Designing an antibody Fv against an HTH araC/xylS-type domain-containing protein

The target is an HTH araC/xylS-type domain-containing protein from Bacteroidota: MTTIFFTLIRQHFKEQHNVQFYADKLFISRKYLTKVINKTMYKSPRDIIHQVLVVEARMLLRNSNSNVNEVASQLKFSDQASFIKFLKKHVGKSPLEYKGSDLY

The starting Fv, with VH and VL each numbered sequentially: VH: EVQLQQSGAELVKPGASVKLSCKASGYTFTEVDMYWVKQRPGQGPEWIGEIDPKNDNTKFNEKFKSKATLTVDKSSSTAYIQLSSLTSEDSAVYYCSSDEYSDDIPIALAYWGQGTTLTVSS VL: DVVMTQTPKFLLVSAGDRVTITCKASQSINNFLAWYQQKPGQSPKLLIYYASNRFTGVPDRFTGSGYGTDFTFTISAVQAEDLAVYFCQQDFGDSITFGGGTKLEIK

Here is the predicted structure of the unmutated complex.
Amino acid sequence: MTTIFFTLIRQHFKEQHNVQFYADKLFISRKYLTKVINKTMYKSPRDIIHQVLVVEARMLLRNSNSNVNEVASQLKFSDQASFIKFLKKHVGKSPLEYKGSDLY
Amino acid sequence: EVQLQQSGAELVKPGASVKLSCKASGYTFTEVDMYWVKQRPGQGPEWIGEIDPKNDNTKFNEKFKSKATLTVDKSSSTAYIQLSSLTSEDSAVYYCSSDEYSDDIPIALAYWGQGTTLTVSS
Amino acid sequence: DVVMTQTPKFLLVSAGDRVTITCKASQSINNFLAWYQQKPGQSPKLLIYYASNRFTGVPDRFTGSGYGTDFTFTISAVQAEDLAVYFCQQDFGDSITFGGGTKLEIK
């Protein structure tokens, strides 16, 4: 179960951010997936998906050719504001702070 | 607003069967599990079992496997428990309860019906 | 099955007092622990989920903590309306189990 979950995340995480999608692909409930993943990883499925998104967002922001708006679009956030809120929540910094400070 | 409206009190004779209902509103019935809980006076609750309305999969407390049958009617957003071969030990309040999800995080037994009192008496 | 041992069984306190209730699980349940309030003649109401998160509409005076086997529920300043029985509940294993309950009365 856990290995298949990580395989599905690797395949879909850029487009599919919610736990329900992965639970559906595994033919199980979100509740059951949460218990199984917590038993092995001591984290929720949501937290794991969000961590993978953060890693990719950091890589895309460091590639200098992508602005904040483009990174939000590549990771299928609804808008730039949603992406900024997400990154602040999980990293403590806005995308602009992460790239640098010259956009004040 | 989530509401779980349970059927009215029942007075039945030993040996009979009874079917109790729980009508759900204020959420998508097929997205969360429905639970059934027994509570006798002066005692803590006991989990009877649960049903996934999407696929009718059930899970039971071993104590209640032969006593209780769980079903749903998706078209009316109603869950049912049938209790068979009733004895005085089955006299209790029976609750239905549903999950909630907060930011994709499951919260079990988040919302509760008002309860149905079952009295088994000769 | 995971056995939930809840203490104390009964508390008589004055308004404004701090109340502490504990639950011990017979094996680790990580943070899959909830706390419920049941007022006389009413159904249980969820107060705390995943050991420490307040459910919607629950006042700040209700808090929970713990991980693994030892869990604590606290009311920081008890009010008259808090007269109820309080239960812990686990949903980590294959079965759902409840603590025996704590009856809270206010002088």
């Amino acid at each position: 179960m856990t290995t298949i979950f990580f395989t599905l995340i690797r395949q879909h995480f850029k487009e599919q951010h919610n736990v329900q999608f992965y639970a559906d692909k595994l033919f199980i409930s979100r509740k059951y997936l949460t218990k199984v993943i917590n038993k092995t990883m001591y984290k929720s499925p949501r937290d794991i998906i969000h961590q993978v998104l953060v890693v990719e967002a950091r890589m895309l922001l460091r590639n200098s050719n992508s602005n904040v708006n483009e990174v939000a679009s590549q990771l299928k956030f609804s808008d730039q504001a949603s992406f900024i809120k997400f990154l602040k929540k999980h990293v403590g910094k806005s995308p602009l702070e992460y790239k640098g400070s010259d956009l004040y | 607003e989530v509401q779980l409206q349970q059927s009215g009190a029942e007075l039945v004779k030993p040996g009979a069967s009874v079917k109790l209902s729980c009508k759900a509103s204020g959420y998508t019935f097929t997205e969360v599990d429905m639970y059934w809980v027994k509570q006798r006076p002066g005692q803590g609750p006991e989990w009877i079992g649960e049903i996934d309305p999407k696929n009718d999969n059930t899970k039971f407390n071993e104590k209640f496997k032969s006593k209780a049958t769980l079903t749903v009617d998706k078209s009316s957003s109603t869950a049912y428990i049938q209790l068979s071969s009733l004895t005085s030990e089955d006299s209790a309040v029976y609750y239905c309860s549903s999950d909630e999800y907060s930011d994709d995080i499951p919260i079990a037994l988040a919302y509760w019906g008002q309860g149905t009192t079952l009295t088994v008496s000769s | 099955d995971v056995v939930m041992t809840q203490t104390p069984k009964f508390l008589l306190v004055s308004a404004g007092d701090r109340v502490t209730i504990t639950c011990k699980a017979s094996q680790s349940i990580n943070n899959f622990l909830a706390w419920y309030q049941q007022k006389p003649g009413q159904s249980p109401k969820l107060l705390i989920y995943y050991a420490s998160n307040r459910f919607t509409g629950v006042p700040d005076r209700f808090t929970g903590s713990g991980y693994g086997t030892d869990f604590t529920f606290t009311i920081s300043a008890v009010q008259a309306e808090d007269l109820a029985v309080y239960f812990c509940q686990q949903d980590f294993g294959d079965s759902i189990t409840f603590g025996g309950g704590t009856k809270l009365e206010i002088k």

All structures here are predicted, and every verdict on binding is computed from their interfaces, not measured.

What happens with VH Asp104→Asn? This CDR-H3 aspartate rests against target Asn18 and Val19, hydrogen-bonds to the Val19 backbone and forms a salt bridge with Arg30. The modelled interaction gets weaker. Asparagine still touches target Val19 and hydrogen-bonds to Asn18, but the salt bridge and backbone bond are gone, suggesting that the negative charge matters.

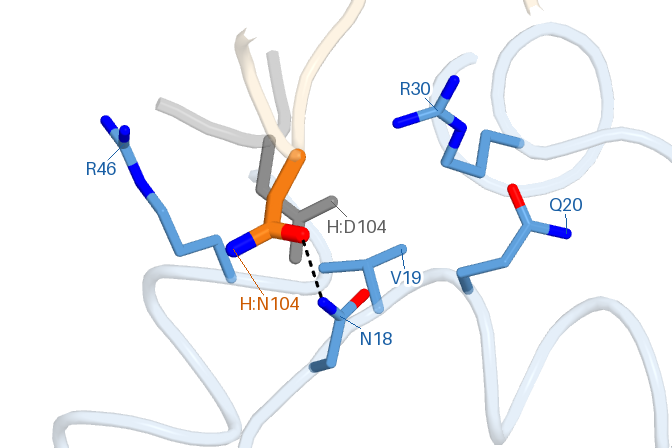
VH Asp104→Asn, with the old side chain gray, the new one orange, and target Asn18, Val19, Gln20, Arg30 and Arg46 blue. Throughout, dashed lines are the polar contacts of just the one model drawn; some don't hold up in repeat predictions, and the text doesn't count them.

How does VH Tyr101→Gln fare? The tyrosine, also in CDR-H3, lies against target Arg30 and hydrogen-bonds to the backbone of Lys31. Predicted affinity is about the same, and the replacement is not kept. Glutamine only grazes target Arg30, and the binder shifts. VH Ser102 gains a backbone hydrogen bond to that arginine, while VH Asp103 gives up salt bridges with target Arg46 and Lys89, meets Asn18 and takes over the Val19 backbone bond. Gains and losses may cancel.

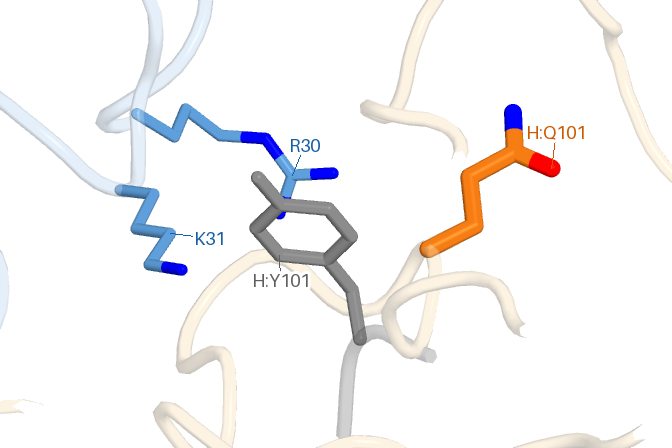
VH Tyr101→Gln beside target Arg30 and Lys31.

What does VH Ile105→Asp do, where the CDR-H3 isoleucine leans on target Arg46? It is predicted to be harmless but no gain, and is set aside. Aspartate keeps that contact and adds a salt bridge with target Arg46 and a hydrogen bond to Ser44. It also sits near target Asp47, whose like charge may offset the benefit.

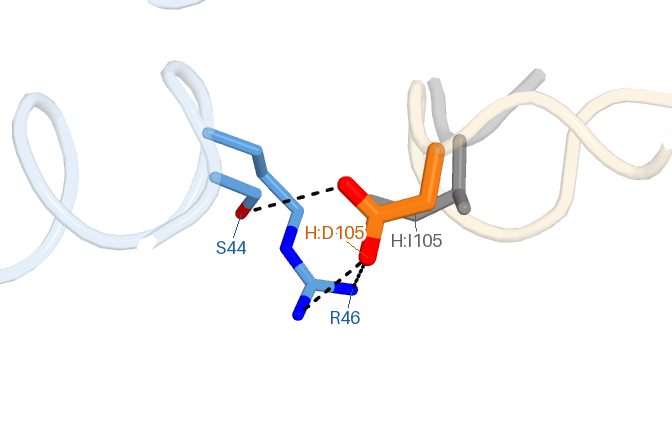
VH Ile105→Asp with target Ser44 and Arg46.

And VH Ile105→Val, which shortens the side chain touching target Arg46? The modelled interaction is essentially unchanged, so isoleucine stays. Valine still reaches the arginine, and the missing carbon seems to matter little.

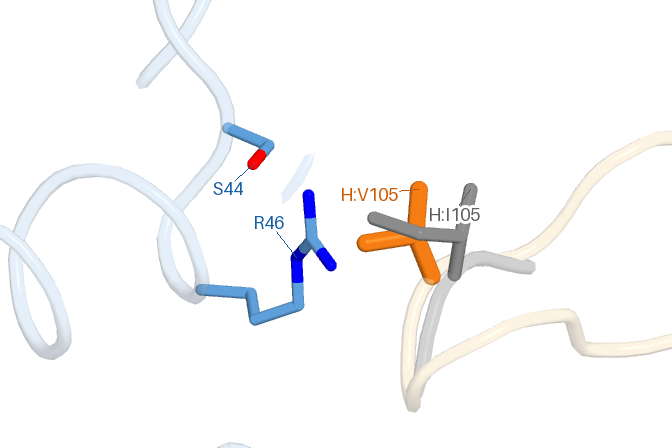
VH Ile105→Val with target Ser44 and Arg46.

What follows from VL Asp91→Pro? This CDR-L3 aspartate holds target Lys35 through a salt bridge and a hydrogen bond from its own backbone. Predicted affinity is far lower. The mutant has no reliable placement on the target, so its contacts cannot be read. Losing the charge that pairs with the lysine is a plausible cause.

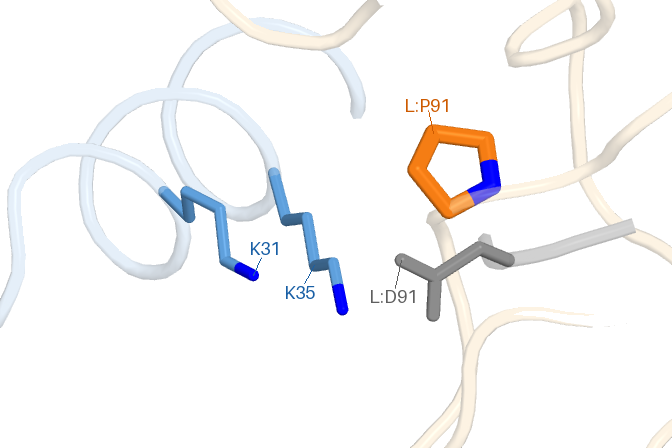
VL Asp91→Pro near target Lys31 and Lys35.

How about VH Ile105→Phe, putting a ring where isoleucine meets target Arg46? The modelled interaction gets much weaker, and the binding arrangement becomes uncertain. Since aspartate and valine are both tolerated, the ring is probably too bulky for this spot.

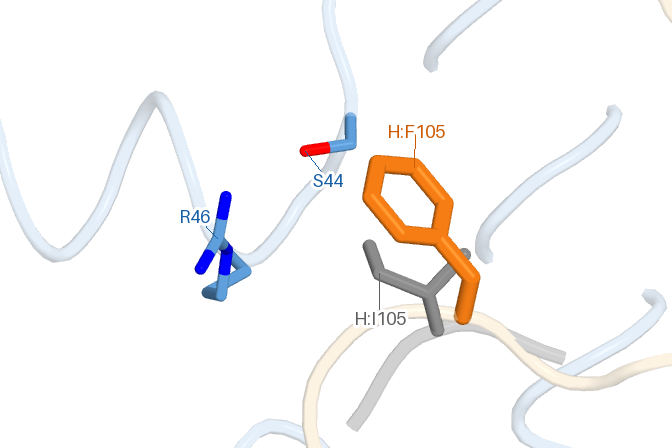
VH Ile105→Phe with target Ser44 and Arg46.

What is the effect of VL Phe32→Lys? The CDR-L1 phenylalanine lies along a target helix, against Thr34, Lys35 and Asn38. The replacement is predicted to be very harmful. No trustworthy complex emerges, but trading a flat packing surface for a positive charge is likely a poor match for a helix rich in lysines.

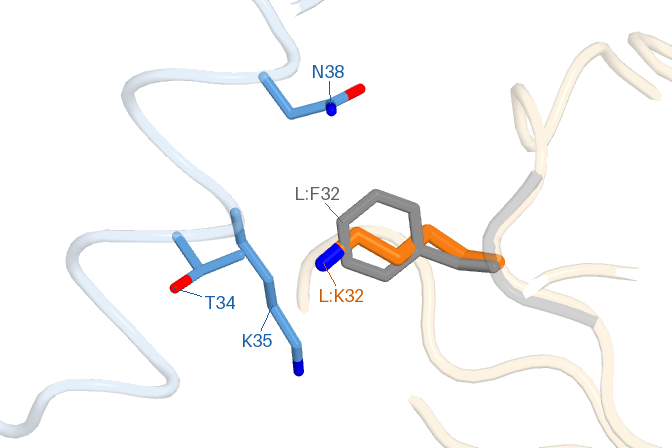
VL Phe32→Lys, overlaid on the earlier design's pose, with target Thr34, Lys35 and Asn38.

Where does VL Phe92→Ser lead, given that this CDR-L3 ring rests on target Lys39? To far lower predicted affinity, with no dependable docking. An aromatic ring can cover the hydrocarbon stretch of a lysine side chain, which small, polar serine presumably cannot.

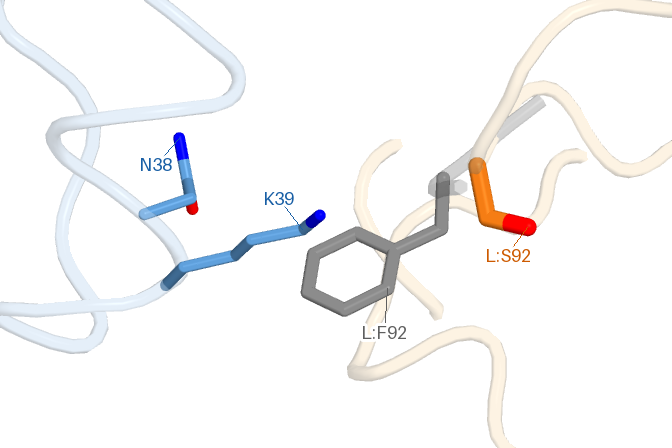
VL Phe92→Ser beside target Asn38 and Lys39.

What about VL Asp91→Gln, at the aspartate paired with target Lys35? Here the modelled interaction weakens sharply, and the binder's position is unresolved. Glutamine can form hydrogen bonds but has no charge, so polarity alone appears insufficient.

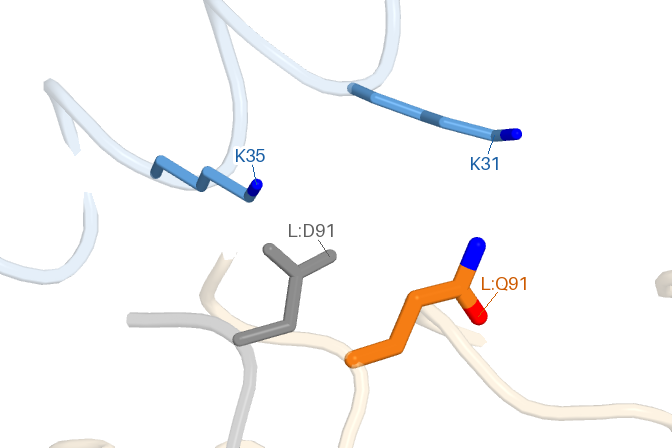
VL Asp91→Gln near target Lys31 and Lys35.

And VL Asp91→Gly, which removes the side chain facing target Lys35? Predicted affinity falls a long way, with no credible pose to inspect. Proline, glutamine and glycine differ widely in size and flexibility, so their shared lack of a carboxylate is the simplest explanation. The starting Fv remains the best design so far.

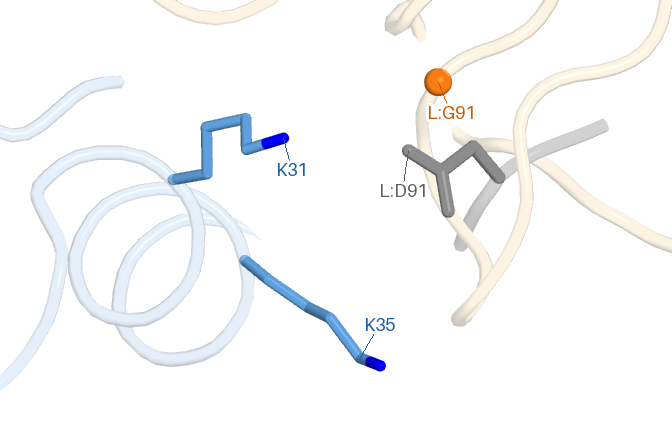
VL Asp91→Gly near target Lys31 and Lys35.

What comes of VH Tyr101→Asn, replacing the ring that contacts target Arg30 and the Lys31 backbone? The modelled interaction gets stronger, and this mutant becomes the best design so far. Asparagine hydrogen-bonds to target Arg30, and as the binder shifts, so do the backbones of VH Glu31 and Ser102. VH Asp103 moves against target Asn18 and loses its salt bridges with Arg46 and Lys89, while VH Asp104 leaves the target Val19 backbone. Glutamine caused similar changes without a gain, so the shorter amide may be better placed to engage the arginine.

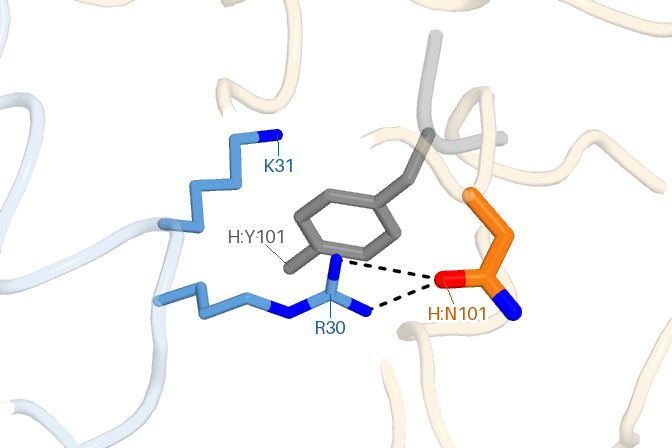
VH Tyr101→Asn beside target Arg30 and Lys31.

With VH Asn101 carried forward, what does VH Asp104→Gly do? The aspartate now hydrogen-bonds to target Ser44 and the backbone of Arg46, lying against that arginine and near the like charge of Asp47. The change is predicted to be severely harmful. The complex is too uncertain to interpret, but glycine has no side chain to supply these contacts and may also loosen the loop.

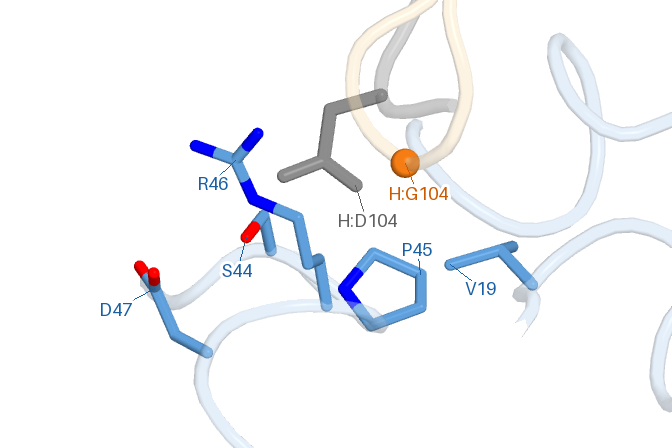
VH Asp104→Gly among target Val19, Ser44, Pro45, Arg46 and Asp47.

How does VL Phe32→Trp turn out? In the best design so far, the phenylalanine touches target Lys35, Asn38 and Lys39. Predicted affinity is much lower, and the mutant finds no convincing orientation. Tryptophan is aromatic but may be too large. Taken with the lysine result, this suggests a close fit for phenylalanine.

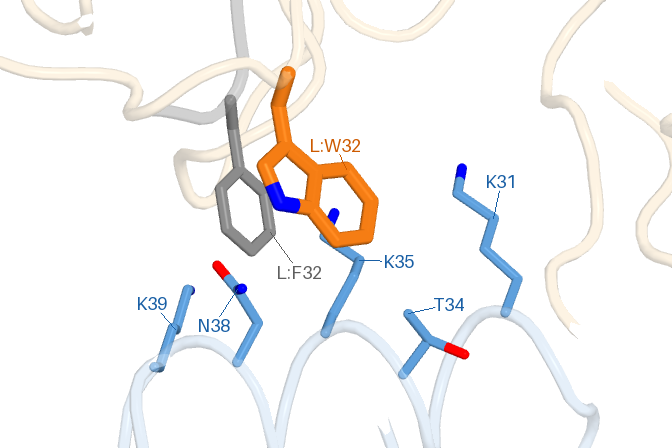
VL Phe32→Trp along target Lys31, Thr34, Lys35, Asn38 and Lys39.

What of VH Asp104→Tyr, at the aspartate bonded to target Ser44 and Arg46? A far weaker modelled interaction results, without a reliable set of new contacts. Like asparagine and glycine, tyrosine lacks the negative charge this position seems to need, and its bulk could add to the cost.

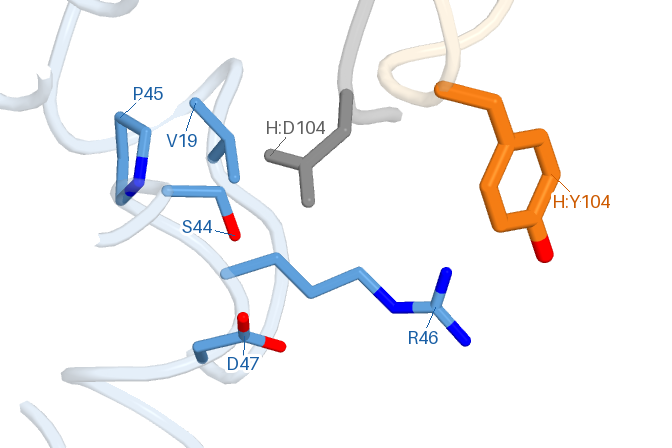
VH Asp104→Tyr, overlaid on the earlier design's pose, with target Val19, Ser44, Pro45, Arg46 and Asp47.

What happens with VH Asp99→Tyr, where the CDR-H3 aspartate forms a salt bridge with target Lys31? Predicted affinity holds roughly level, and aspartate is retained. Tyrosine lies against the lysine and hydrogen-bonds to it, perhaps making up for the lost charge pair. Elsewhere, VH Asp103 gains a hydrogen bond to the backbone of target Gln20 and leaves Arg46, while VH Asp104 loses its bond to that arginine's backbone.

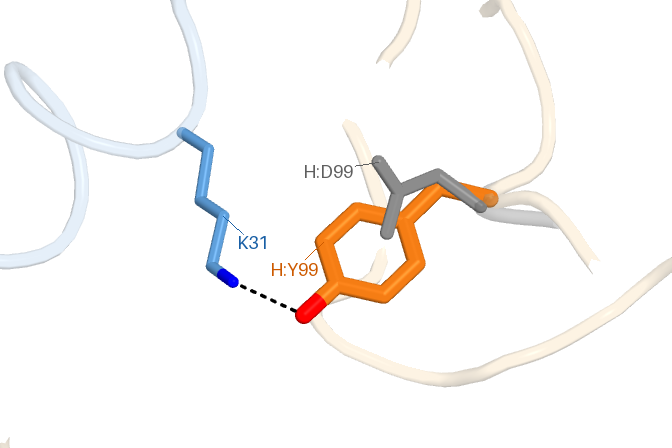
VH Asp99→Tyr next to target Lys31.

How does VH Asp104→Glu fare, lengthening the acid that meets target Ser44 and Arg46? Predicted affinity is higher, making this the best design so far. Glutamate keeps the hydrogen bond to target Ser44 and still touches Arg46, though it no longer bonds to that backbone and remains near Asp47. Salt bridges form between VH Asp33 and target Lys31 and between VH Asp103 and target Arg46, and VH Ile105 settles against target Lys31. The extra reach may let neighbouring residues sit better while preserving the charge.

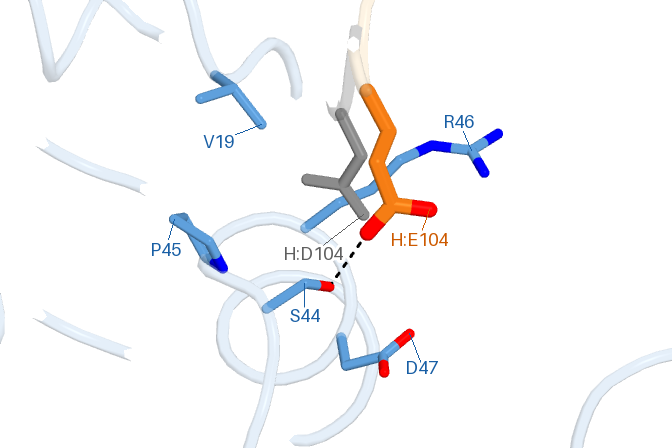
VH Asp104→Glu among target Val19, Ser44, Pro45, Arg46 and Asp47.

With VH Asn101 and Glu104 in place, what does VH Pro106→Asp do? This CDR-H3 proline touched target Lys31 and Thr34 in the starting Fv but now has no consistent contact. Replacing it is predicted to be highly harmful and leaves the pose in doubt. Direct contacts do not explain this; proline's rigidity may hold the loop in shape.

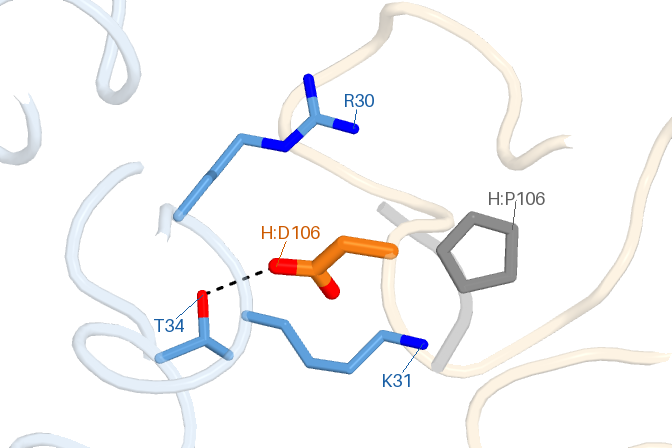
VH Pro106→Asp near target Arg30, Lys31 and Thr34.

What is the effect of VH Ala108→Phe, at a CDR-H3 alanine with no lasting contact with the target? The modelled interaction gets much weaker, and no well-defined complex is predicted. Again the contacts offer no explanation, though a large ring might crowd the loop or its neighbours within the Fv.

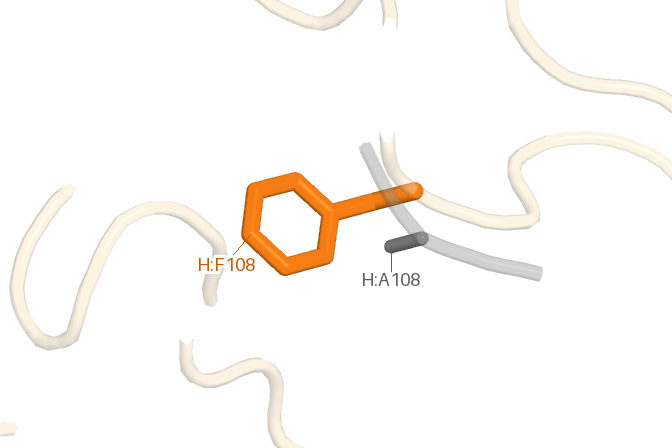
VH Ala108→Phe, with no target residue close enough to be drawn.

The best design overall carries VH Tyr101→Asn and VH Asp104→Glu: VH: EVQLQQSGAELVKPGASVKLSCKASGYTFTEVDMYWVKQRPGQGPEWIGEIDPKNDNTKFNEKFKSKATLTVDKSSSTAYIQLSSLTSEDSAVYYCSSDENSDEIPIALAYWGQGTTLTVSS VL: DVVMTQTPKFLLVSAGDRVTITCKASQSINNFLAWYQQKPGQSPKLLIYYASNRFTGVPDRFTGSGYGTDFTFTISAVQAEDLAVYFCQQDFGDSITFGGGTKLEIK

Its predicted affinity is far higher than that of the starting Fv, although confidence in the modelled interface is only moderate.

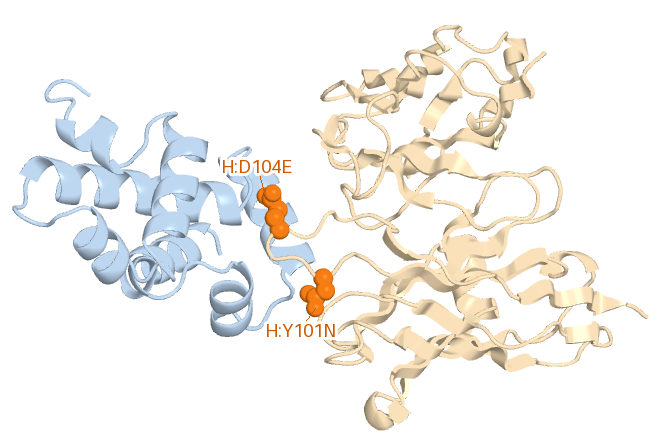
The whole final complex, with the target pale blue, the binder pale orange and the side chains from VH Tyr101→Asn and Asp104→Glu as orange spheres.

What, then, does this target want from a binder? The site is largely positive, and the predictions favor acids and hydrogen-bond partners placed around its lysines and arginines. Target Lys31 is met by VH Asp33, Tyr35 and Glu50 and by VL Asp91, which also pairs with target Lys35. Target Arg30 is best served by a short amide at VH 101, supported by the backbones of VH Glu31 and Ser102. Around target Ser44 and Arg46, the favored design has VH Asp103 and an acid at VH 104, with glutamate ahead of aspartate. Charge pairs do not always decide the result: adding one at VH 105, or exchanging one for tyrosine contacts at VH 99, makes little predicted difference.

For packing, the predictions favor phenylalanine at VL 32, against target Lys35 and Asn38, and at VL 92, against target Lys39, along with a modestly sized side chain at VH 105. They argue against removing the charge at VL 91 or VH 104, putting lysine or tryptophan at VL 32, shrinking VL 92 to serine, or placing phenylalanine at VH 105. They also favor keeping VH Pro106 and Ala108, which may shape CDR-H3 even without steadily touching the target.